# Tuning a minibinder against a Lachnospiraceae haloacid dehalogenase

The surface this binder covers is mostly helical. One target helix presents exposed isoleucines between aspartates, and a neighboring stretch carries a proline, a glutamate and several arginines. The target is a Lachnospiraceae protein of the haloacid dehalogenase superfamily (subfamily IA, variant 3), and the binder is a helical design of 64 residues.

Target sequence: MIQAVLFDMDGTITDTERIYQHYWYNCAMDLGYTEFTRQDCLDLRSLNTKDARQMLEERHPGHIDYDKLHDAVHIGVIQHLDEHDIPVKPGAFEVLKQLRTLGIPAAVVTAGQLGPARERLGRVGLLDLFDDVISAHDVPQGKPHPDPYLHACKVLGVSPEDAIAVEDSPNGVRSAAAAGCKVIMVPDLTEPDEELRKLLFARVDDLTGVIPYVN

Starting binder: SEFIMAFRKFIKDYMQDVMELRYEVRKKGEKASEEDKQLLKDMKAFSKFLFKVLKELEEEEAKQ

A model of the two together, with the target as the first chain:
């Protein structure tokens, strides 16, 4: 029996992953990192800082100052989301209202800090529809490691096998699966390949497709 | 440079304060004080200045 649904934020609840993709690529070009590719941007999705730095050094030895690039991206996204409306993924309001009707707790699990996550969810009217906003900022190992979802399950007092995790990215799927959650993928920028599909409880077209799996 | 890195950190911390104040003002709704609403407006205006300065510093560093 499903006791909680855990949602990733960027690319899953908010339509903000394309904003991160824009800033990763354009900041890299502005800094002269012409070897940096759109595929690198996609592979950086949900990836923790240590693994992201290692990945870029392996692909582009000595050519990319990850910390400088990441700081520029972070500043660009902060400025963008402060100046513009935050887009919401299709079905976000609907799925959360249906989960509330079913009495099934819903939480956001963010790799970021709690304050900014709450502020952004509040601006788009989604905050009050969640039972919790859980920051995994300080976990020992970020995605794709299981730590963020293990932490979220501990905070909620639920066993991972009784939780659905909803993710849009391969690293997020791997993280939730490694924790033992039932992973539903709602693809944003990437469809699951054969290996990723083996980790999925389900693949759905939008967030309302989660509801049949919680009943 | 060390200065630009420190300035980015300052801006990140400043924007966290802006986000927190915006959250509190929104949470209070009609009960939010006019003082808080004005502070938020002023902090938002200052943030635009900070981003402008950062951009100019980054452009100057790139010329070197």
């Amino acid at each position: 029996m499903i006791q909680a649904v855990l949602f990733d934020m960027d690319g899953t609840i908010t339509d903000t992953e394309r904003i991160y993709q824009h800033y990763w690529y354009n900041c890299a070009m502005d800094l002269g990192y012409t070897e940096f590719t759109r595929q690198d941007c996609l592979d950086l999705r949900s990836l923790n800082t240590k693994d992201a730095r290692q990945m870029l050094e392996e692909r582009h030895p000595g050519h990319i100052d990850y910390d400088k690039l990441h700081d520029a991206v972070h500043i660009g996204v902060i400025q963008h989301l402060d100046e513009h409306d935050i887009p919401v993924k299709p079905g976000a309001f609907e799925v959360l209202k249906q989960l509330r009707t079913l009495g099934i707790p819903a939480a956001v699990v963010t790799a970021g800090q709690l304050g900014p996550a709450r502020e952004r969810l509040g601006r788009v009217g989604l905050l009050d529809l969640f039972d919790d906003v859980i920051s995994a900022h300080d976990v020992p190992q970020g995605k794709p490691h299981p730590d963020p979802y293990l932490h979220a399950c501990k905070v909620l007092g639920v066993s991972p096998e009784d939780a659905i995790a909803v993710e849009d990215s391969p690293n997020g799927v791997r993280s939730a699966a490694a924790a033992g959650c039932k992973v539903i993928m709602v693809p944003d920028l990437t469809e699951p390949d054969e290996e990723l599909r083996k980790l999925l409880f389900a693949r759905v077209d939008d967030l309302t497709g989660v509801i049949p799996y919680v009943n | 440079s060390e200065f630009i890195m420190a300035f980015r950190k300052f801006i990140k911390d400043y924007m966290q304060d802006v986000m927190e104040l915006r959250y509190e003002v929104r949470k209070k709704g009609e009960k939010a004080s006019e003082e808080d609403k004005q502070l938020l407006k002023d902090m938002k205006a200052f943030s635009k200045f900070l981003f402008k300065v950062l951009k100019e510093l980054e452009e100057e560093e790139a010329k070197q």

All structures and binding effects here are model predictions, and experiments might show something different. Each trial is compared with the parent, meaning the best design up to that point.

## Trial 1: M5S/K12M

On the binder's first helix, M5 has no lasting target contact, while K12 forms a salt bridge with target D71 and lies against H74 and I75.

The variant ranks higher and becomes the parent. M12 rests on D71 and I75, binder K9 takes over the salt bridge, and S5 makes no stable contact. A nonpolar residue probably suits the spot beside I75, though the mutations are not tested separately.

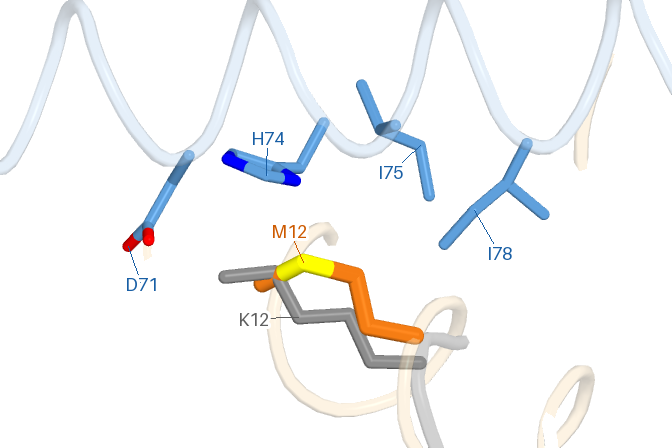
K12M beside target D71, H74, I75 and I78, with the old side chain in gray, the new one in orange and target residues in blue. Throughout, dashed lines are the polar contacts of just the one model drawn; only those that persist from model to model count as bonds in the text.

## Trial 2: K44E

K44, on the binder's second helix, forms a salt bridge with target D82.

Reversing its charge is predicted to stabilize the complex, so E44 is carried forward. The glutamate has no persistent target contact, and the contacts don't explain the gain. Evidently a modelled salt bridge is not always worth keeping.

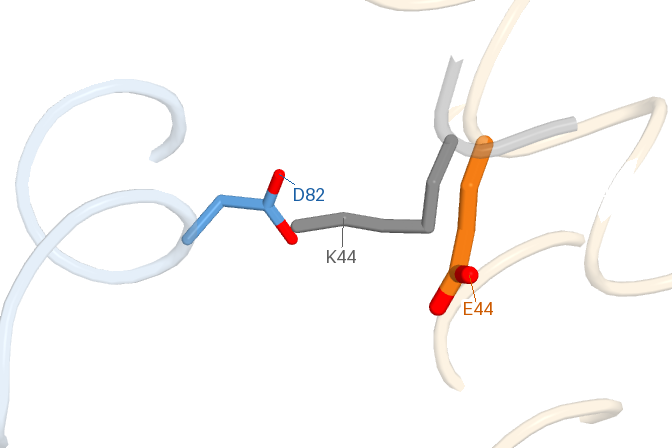
K44E and target D82.

## Trial 3: M15K

Binder M15, in the first helix, lies against target I78 and D82.

The lysine version ranks lower and is dropped. K15 still meets I78 and hydrogen-bonds to Q79, while binder L54 reaches I75. The likely cost is placing a charge against hydrophobic I78, which the hydrogen bond may not repay.

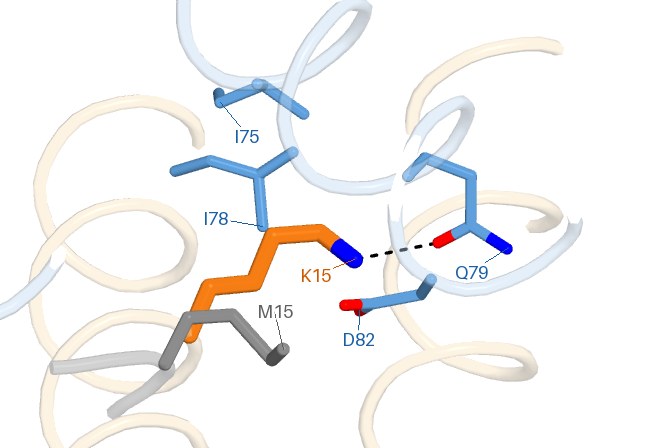
M15K among target I75, I78, Q79 and D82.

## Trial 4: R22E

Farther along the first helix, R22 forms salt bridges with target D82 and E119, despite the like charge of target R123 nearby.

This mutation is predicted to destabilize the complex severely, and the parent stays. The variant has no reliable placement on the target. Presumably a glutamate both gives up the salt bridges and repels the acids that formed them.

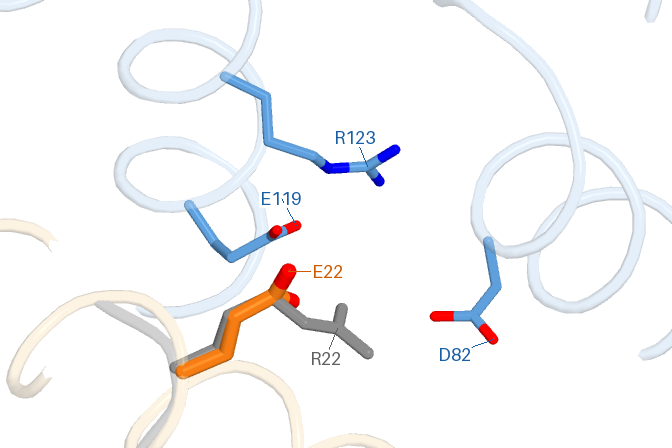
R22E, overlaid on the parent's pose, with target D82, E119 and R123.

## Trial 5: M12I/Q16N

Binder M12 rests on target D71 and I75. One helical turn away, Q16 only grazes Q113 and P116.

Together the mutations rank higher, giving a new parent. I12 adds contact with H74, binder L54 settles against I75, and N16 stays as peripheral as the glutamine. Branched isoleucine may fit this patch more snugly, but a contribution from N16 can't be excluded.

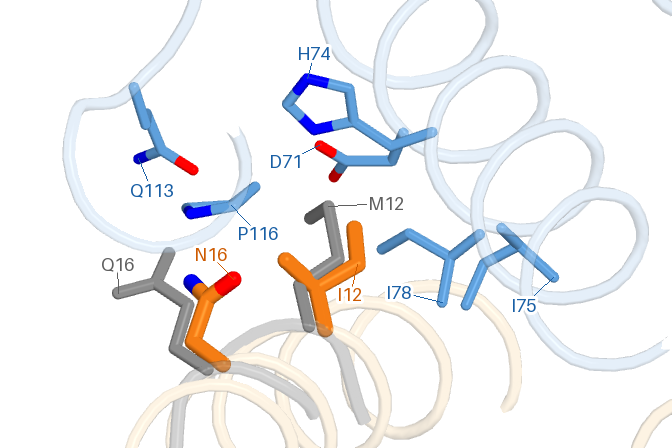
M12I/Q16N with target D71, H74, I75, I78, Q113 and P116.

## Trial 6: M15W

In this parent, binder M15 sits against target I78.

Tryptophan ranks lower and is not kept. It touches both I78 and P116, binder F51 reaches I78, and E20 hydrogen-bonds to the backbone of target G115. However, binder M19 loses I78, and R22 loses its D82 salt bridge while moving away from R123. The bulky ring seems to displace useful neighbors, so this position may need something slim as well as nonpolar.

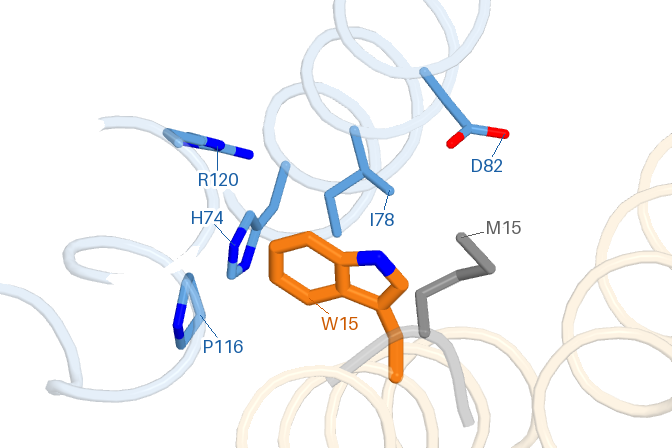
M15W amid target H74, I78, D82, P116 and R120.

## Trial 7: R8M/E20D

Both positions are in the binder's first helix. R8 lies along target D71, A72 and I75, and E20 forms a salt bridge with R118.

The ranking is essentially unchanged, so the parent remains. M8 covers the same residues as the arginine, while the shorter D20 loses R118 and just brushes G115. Unless the effects cancel, position 8 probably contributes through its nonpolar length more than its charge.

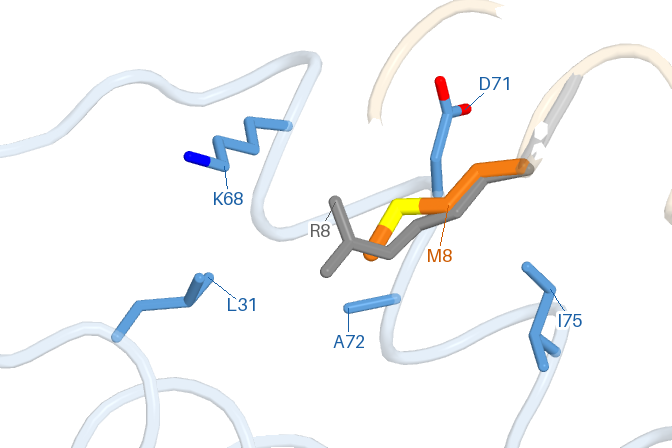
R8M against target L31, K68, D71, A72 and I75.

## Trial 8: E20Q

This time binder E20, the partner of target R118, changes alone.

The variant ranks about level with the parent, which is retained. Q20 makes only glancing contact with G115, and binder R26 loses both its salt bridge to E119 and its proximity to R123. As in the previous trial, the R118 bridge looks dispensable, perhaps because water competes well for exposed charges.

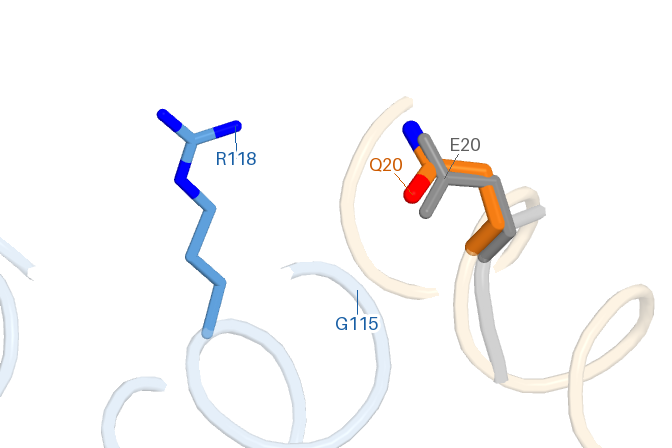
E20Q near target G115 and R118.

## Trial 9: I12W/F51W

Binder I12 contacts target D71, H74 and I75, while F51, from the second helix, covers I75 and Q79.

The double mutant ranks far lower and is discarded. No dependable bound arrangement emerges. Two large rings around I75 may crowd the surfaces apart, although either one could be responsible.

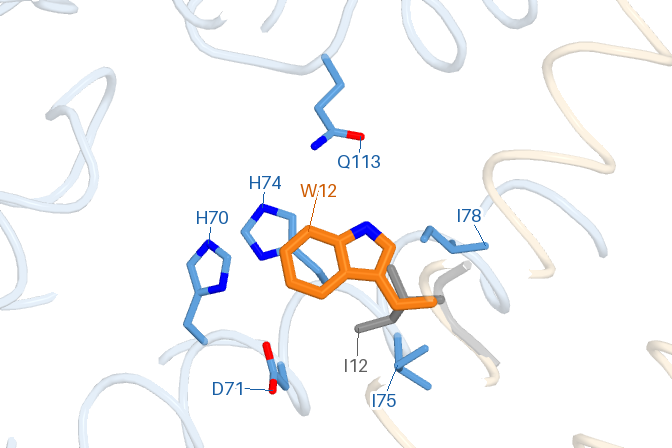
I12W with target H70, D71, H74, I75, I78 and Q113.

## Trial 10: L54F

L54, on the binder's second helix, leans against target I75.

Phenylalanine is predicted to destabilize the complex, so leucine stays. F54 touches the same residue and finds no new partner. The contacts don't explain the drop, though a rigid ring may fit less comfortably here.

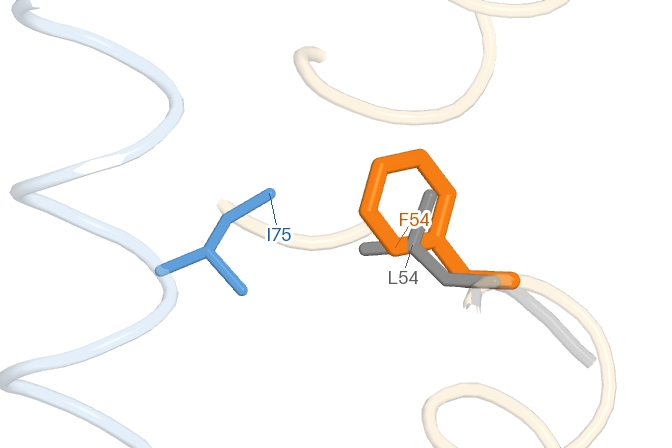
L54F next to target I75.

## Trial 11: S5K/R26E

These mutations lie at opposite ends of the binder's first helix. S5 skims target K68, while R26 forms a salt bridge with E119 and rests against the similarly charged R123.

The pair ranks below the parent and is set aside. K5 gains a salt bridge with target D65 and binder N16 hydrogen-bonds to Q113, but E26 holds no regular contact. Repulsion from E119 may outweigh those gains, though neither mutation is isolated.

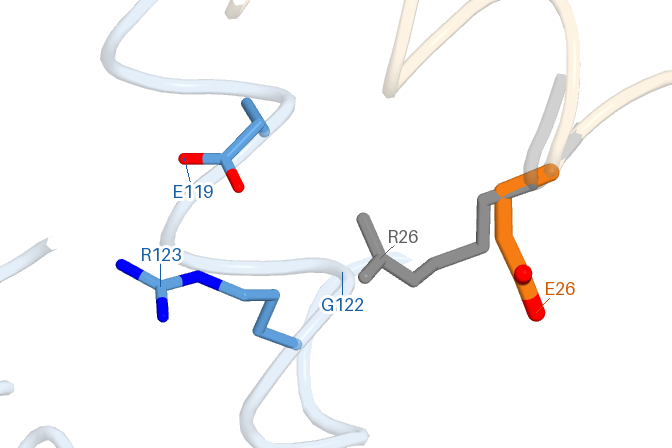
R26E near target E119, G122 and R123.

## Trial 12: S5Q/I12M

Binder S5 lies just within reach of target K68, and I12 sits on D71, H74 and I75.

A lower ranking leaves the parent in place. Q5 contacts K68 and hydrogen-bonds to D71, but M12 loses H74 and binder L54 loses I75. This reverses the packing gains of trial 5 and supports isoleucine at 12, although a second mutation again clouds the comparison.

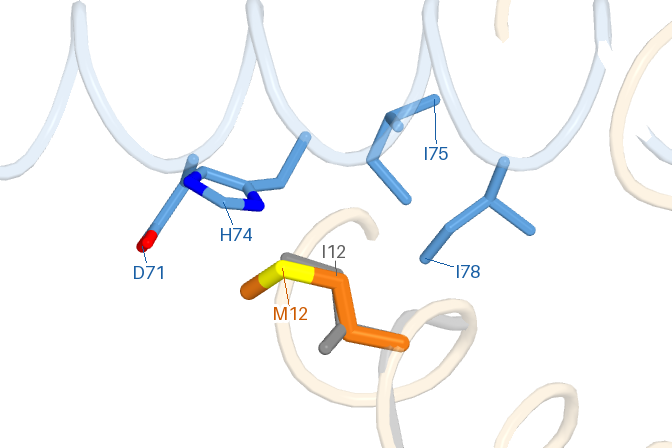
I12M beside target D71, H74, I75 and I78.

## Trial 13: I11E

I11, in the binder's first helix, is another residue resting on target I75.

The predicted destabilization is large, and the mutation is rejected. E11 still touches I75, so the likely problem is chemical: a carboxylate pressed against a hydrocarbon side chain gives up water without gaining a partner.

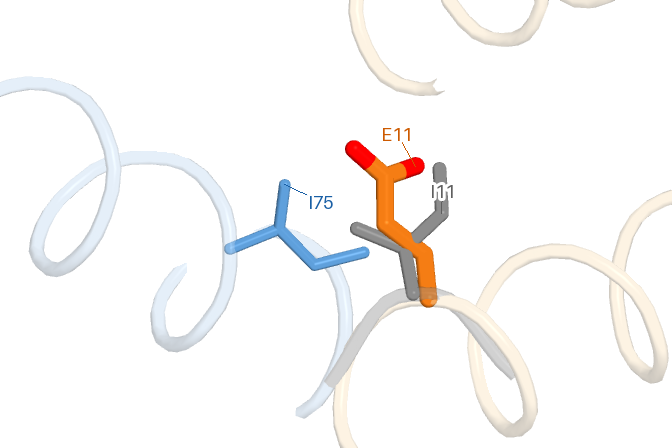
I11E against target I75.

## Trial 14: R22Y/Y23F

Binder R22 bridges target D82 and E119, and adjacent Y23 lies across R118, E119 and L127.

This variant ranks much lower and goes no further. The binder adopts a different pose, with Y22 on target R38 and F23 against R18, Q21 and L189. Losing the arginine's salt bridges is a plausible cause, consistent with trial 4, but the missing hydroxyl at 23 may also matter.

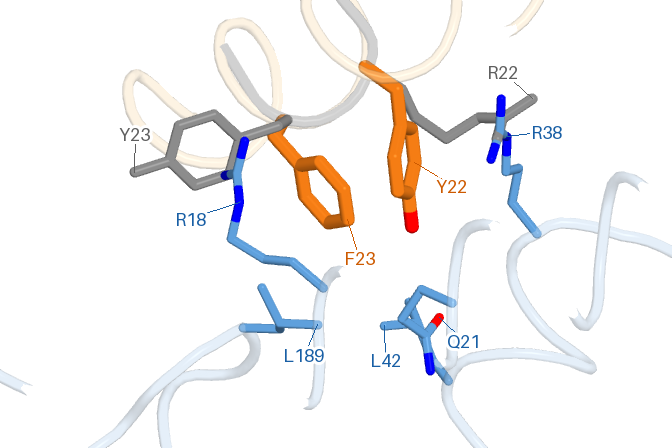
R22Y/Y23F, with the parent overlaid on the new pose, near target R18, Q21, R38, L42 and L189.

## Trial 15: Y23R/R26L

Binder Y23 covers target R118, E119 and L127, while R26 pairs with E119 and touches R123.

The combination is predicted to destabilize the complex strongly and is not adopted. R23 still meets R118 and E119, but loses L127 and brings a positive charge close to R118. L26 contacts G122 and R123, with no salt bridge. Repulsion, lost aromatic packing and the missing charge pair could each contribute.

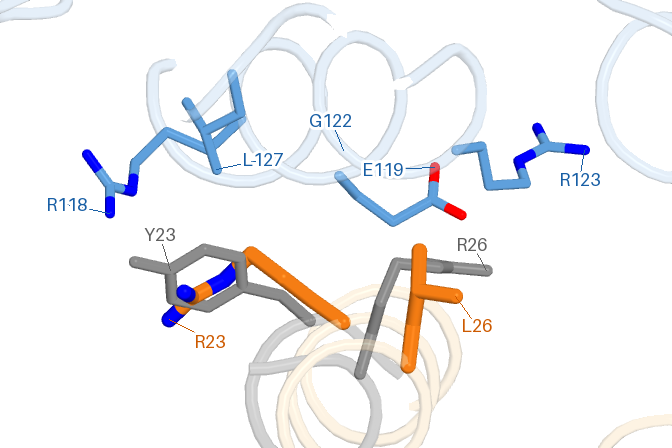
Y23R/R26L among target R118, E119, G122, R123 and L127.

## The best design and what this target wants

The best design comes from trial 5 and carries M5S/K12I/Q16N/K44E relative to the start. It ranks far higher than the starting binder, and its interface is predicted with confidence.

Final binder: SEFISAFRKFIIDYMNDVMELRYEVRKKGEKASEEDKQLLKDMEAFSKFLFKVLKELEEEEAKQ

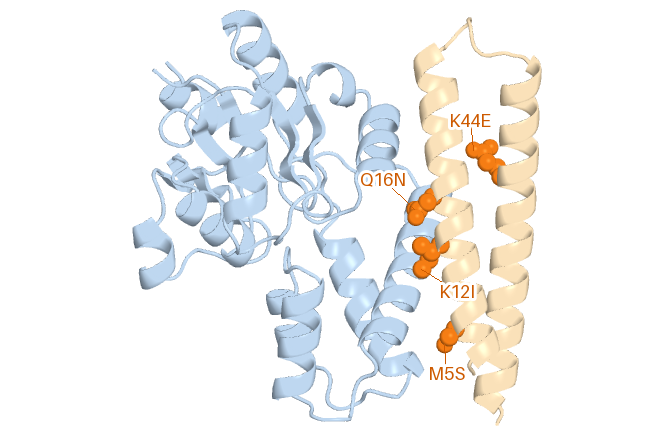
The whole final complex, with the target in pale blue, the binder in pale orange and side chains that differ from the start as orange spheres.

The predictions favor a close-fitting hydrophobic cover over target I75 and I78, supplied by binder I11, I12, M15, M19, F51 and L54. Keep 11 and 15 uncharged, and prefer isoleucine at 12, though that evidence comes from paired mutations. Avoid enlarging this cluster with aromatics: tryptophan at 15, phenylalanine at 54 and tryptophans at 12 and 51 together all rank lower.

Beside that patch, the predictions favor arginine at binder position 22, between target D82 and E119. Y23 over target R118 and L127, and R26 near E119, also look worth keeping, although neither is changed alone.

Other polar contacts appear less important. Binder positions 8 and 20 tolerate the replacements tried, and position 44 ranks higher as glutamate without its salt bridge. Avoid trading the hydrophobic fit or R22's pairing for extra contacts around the rim.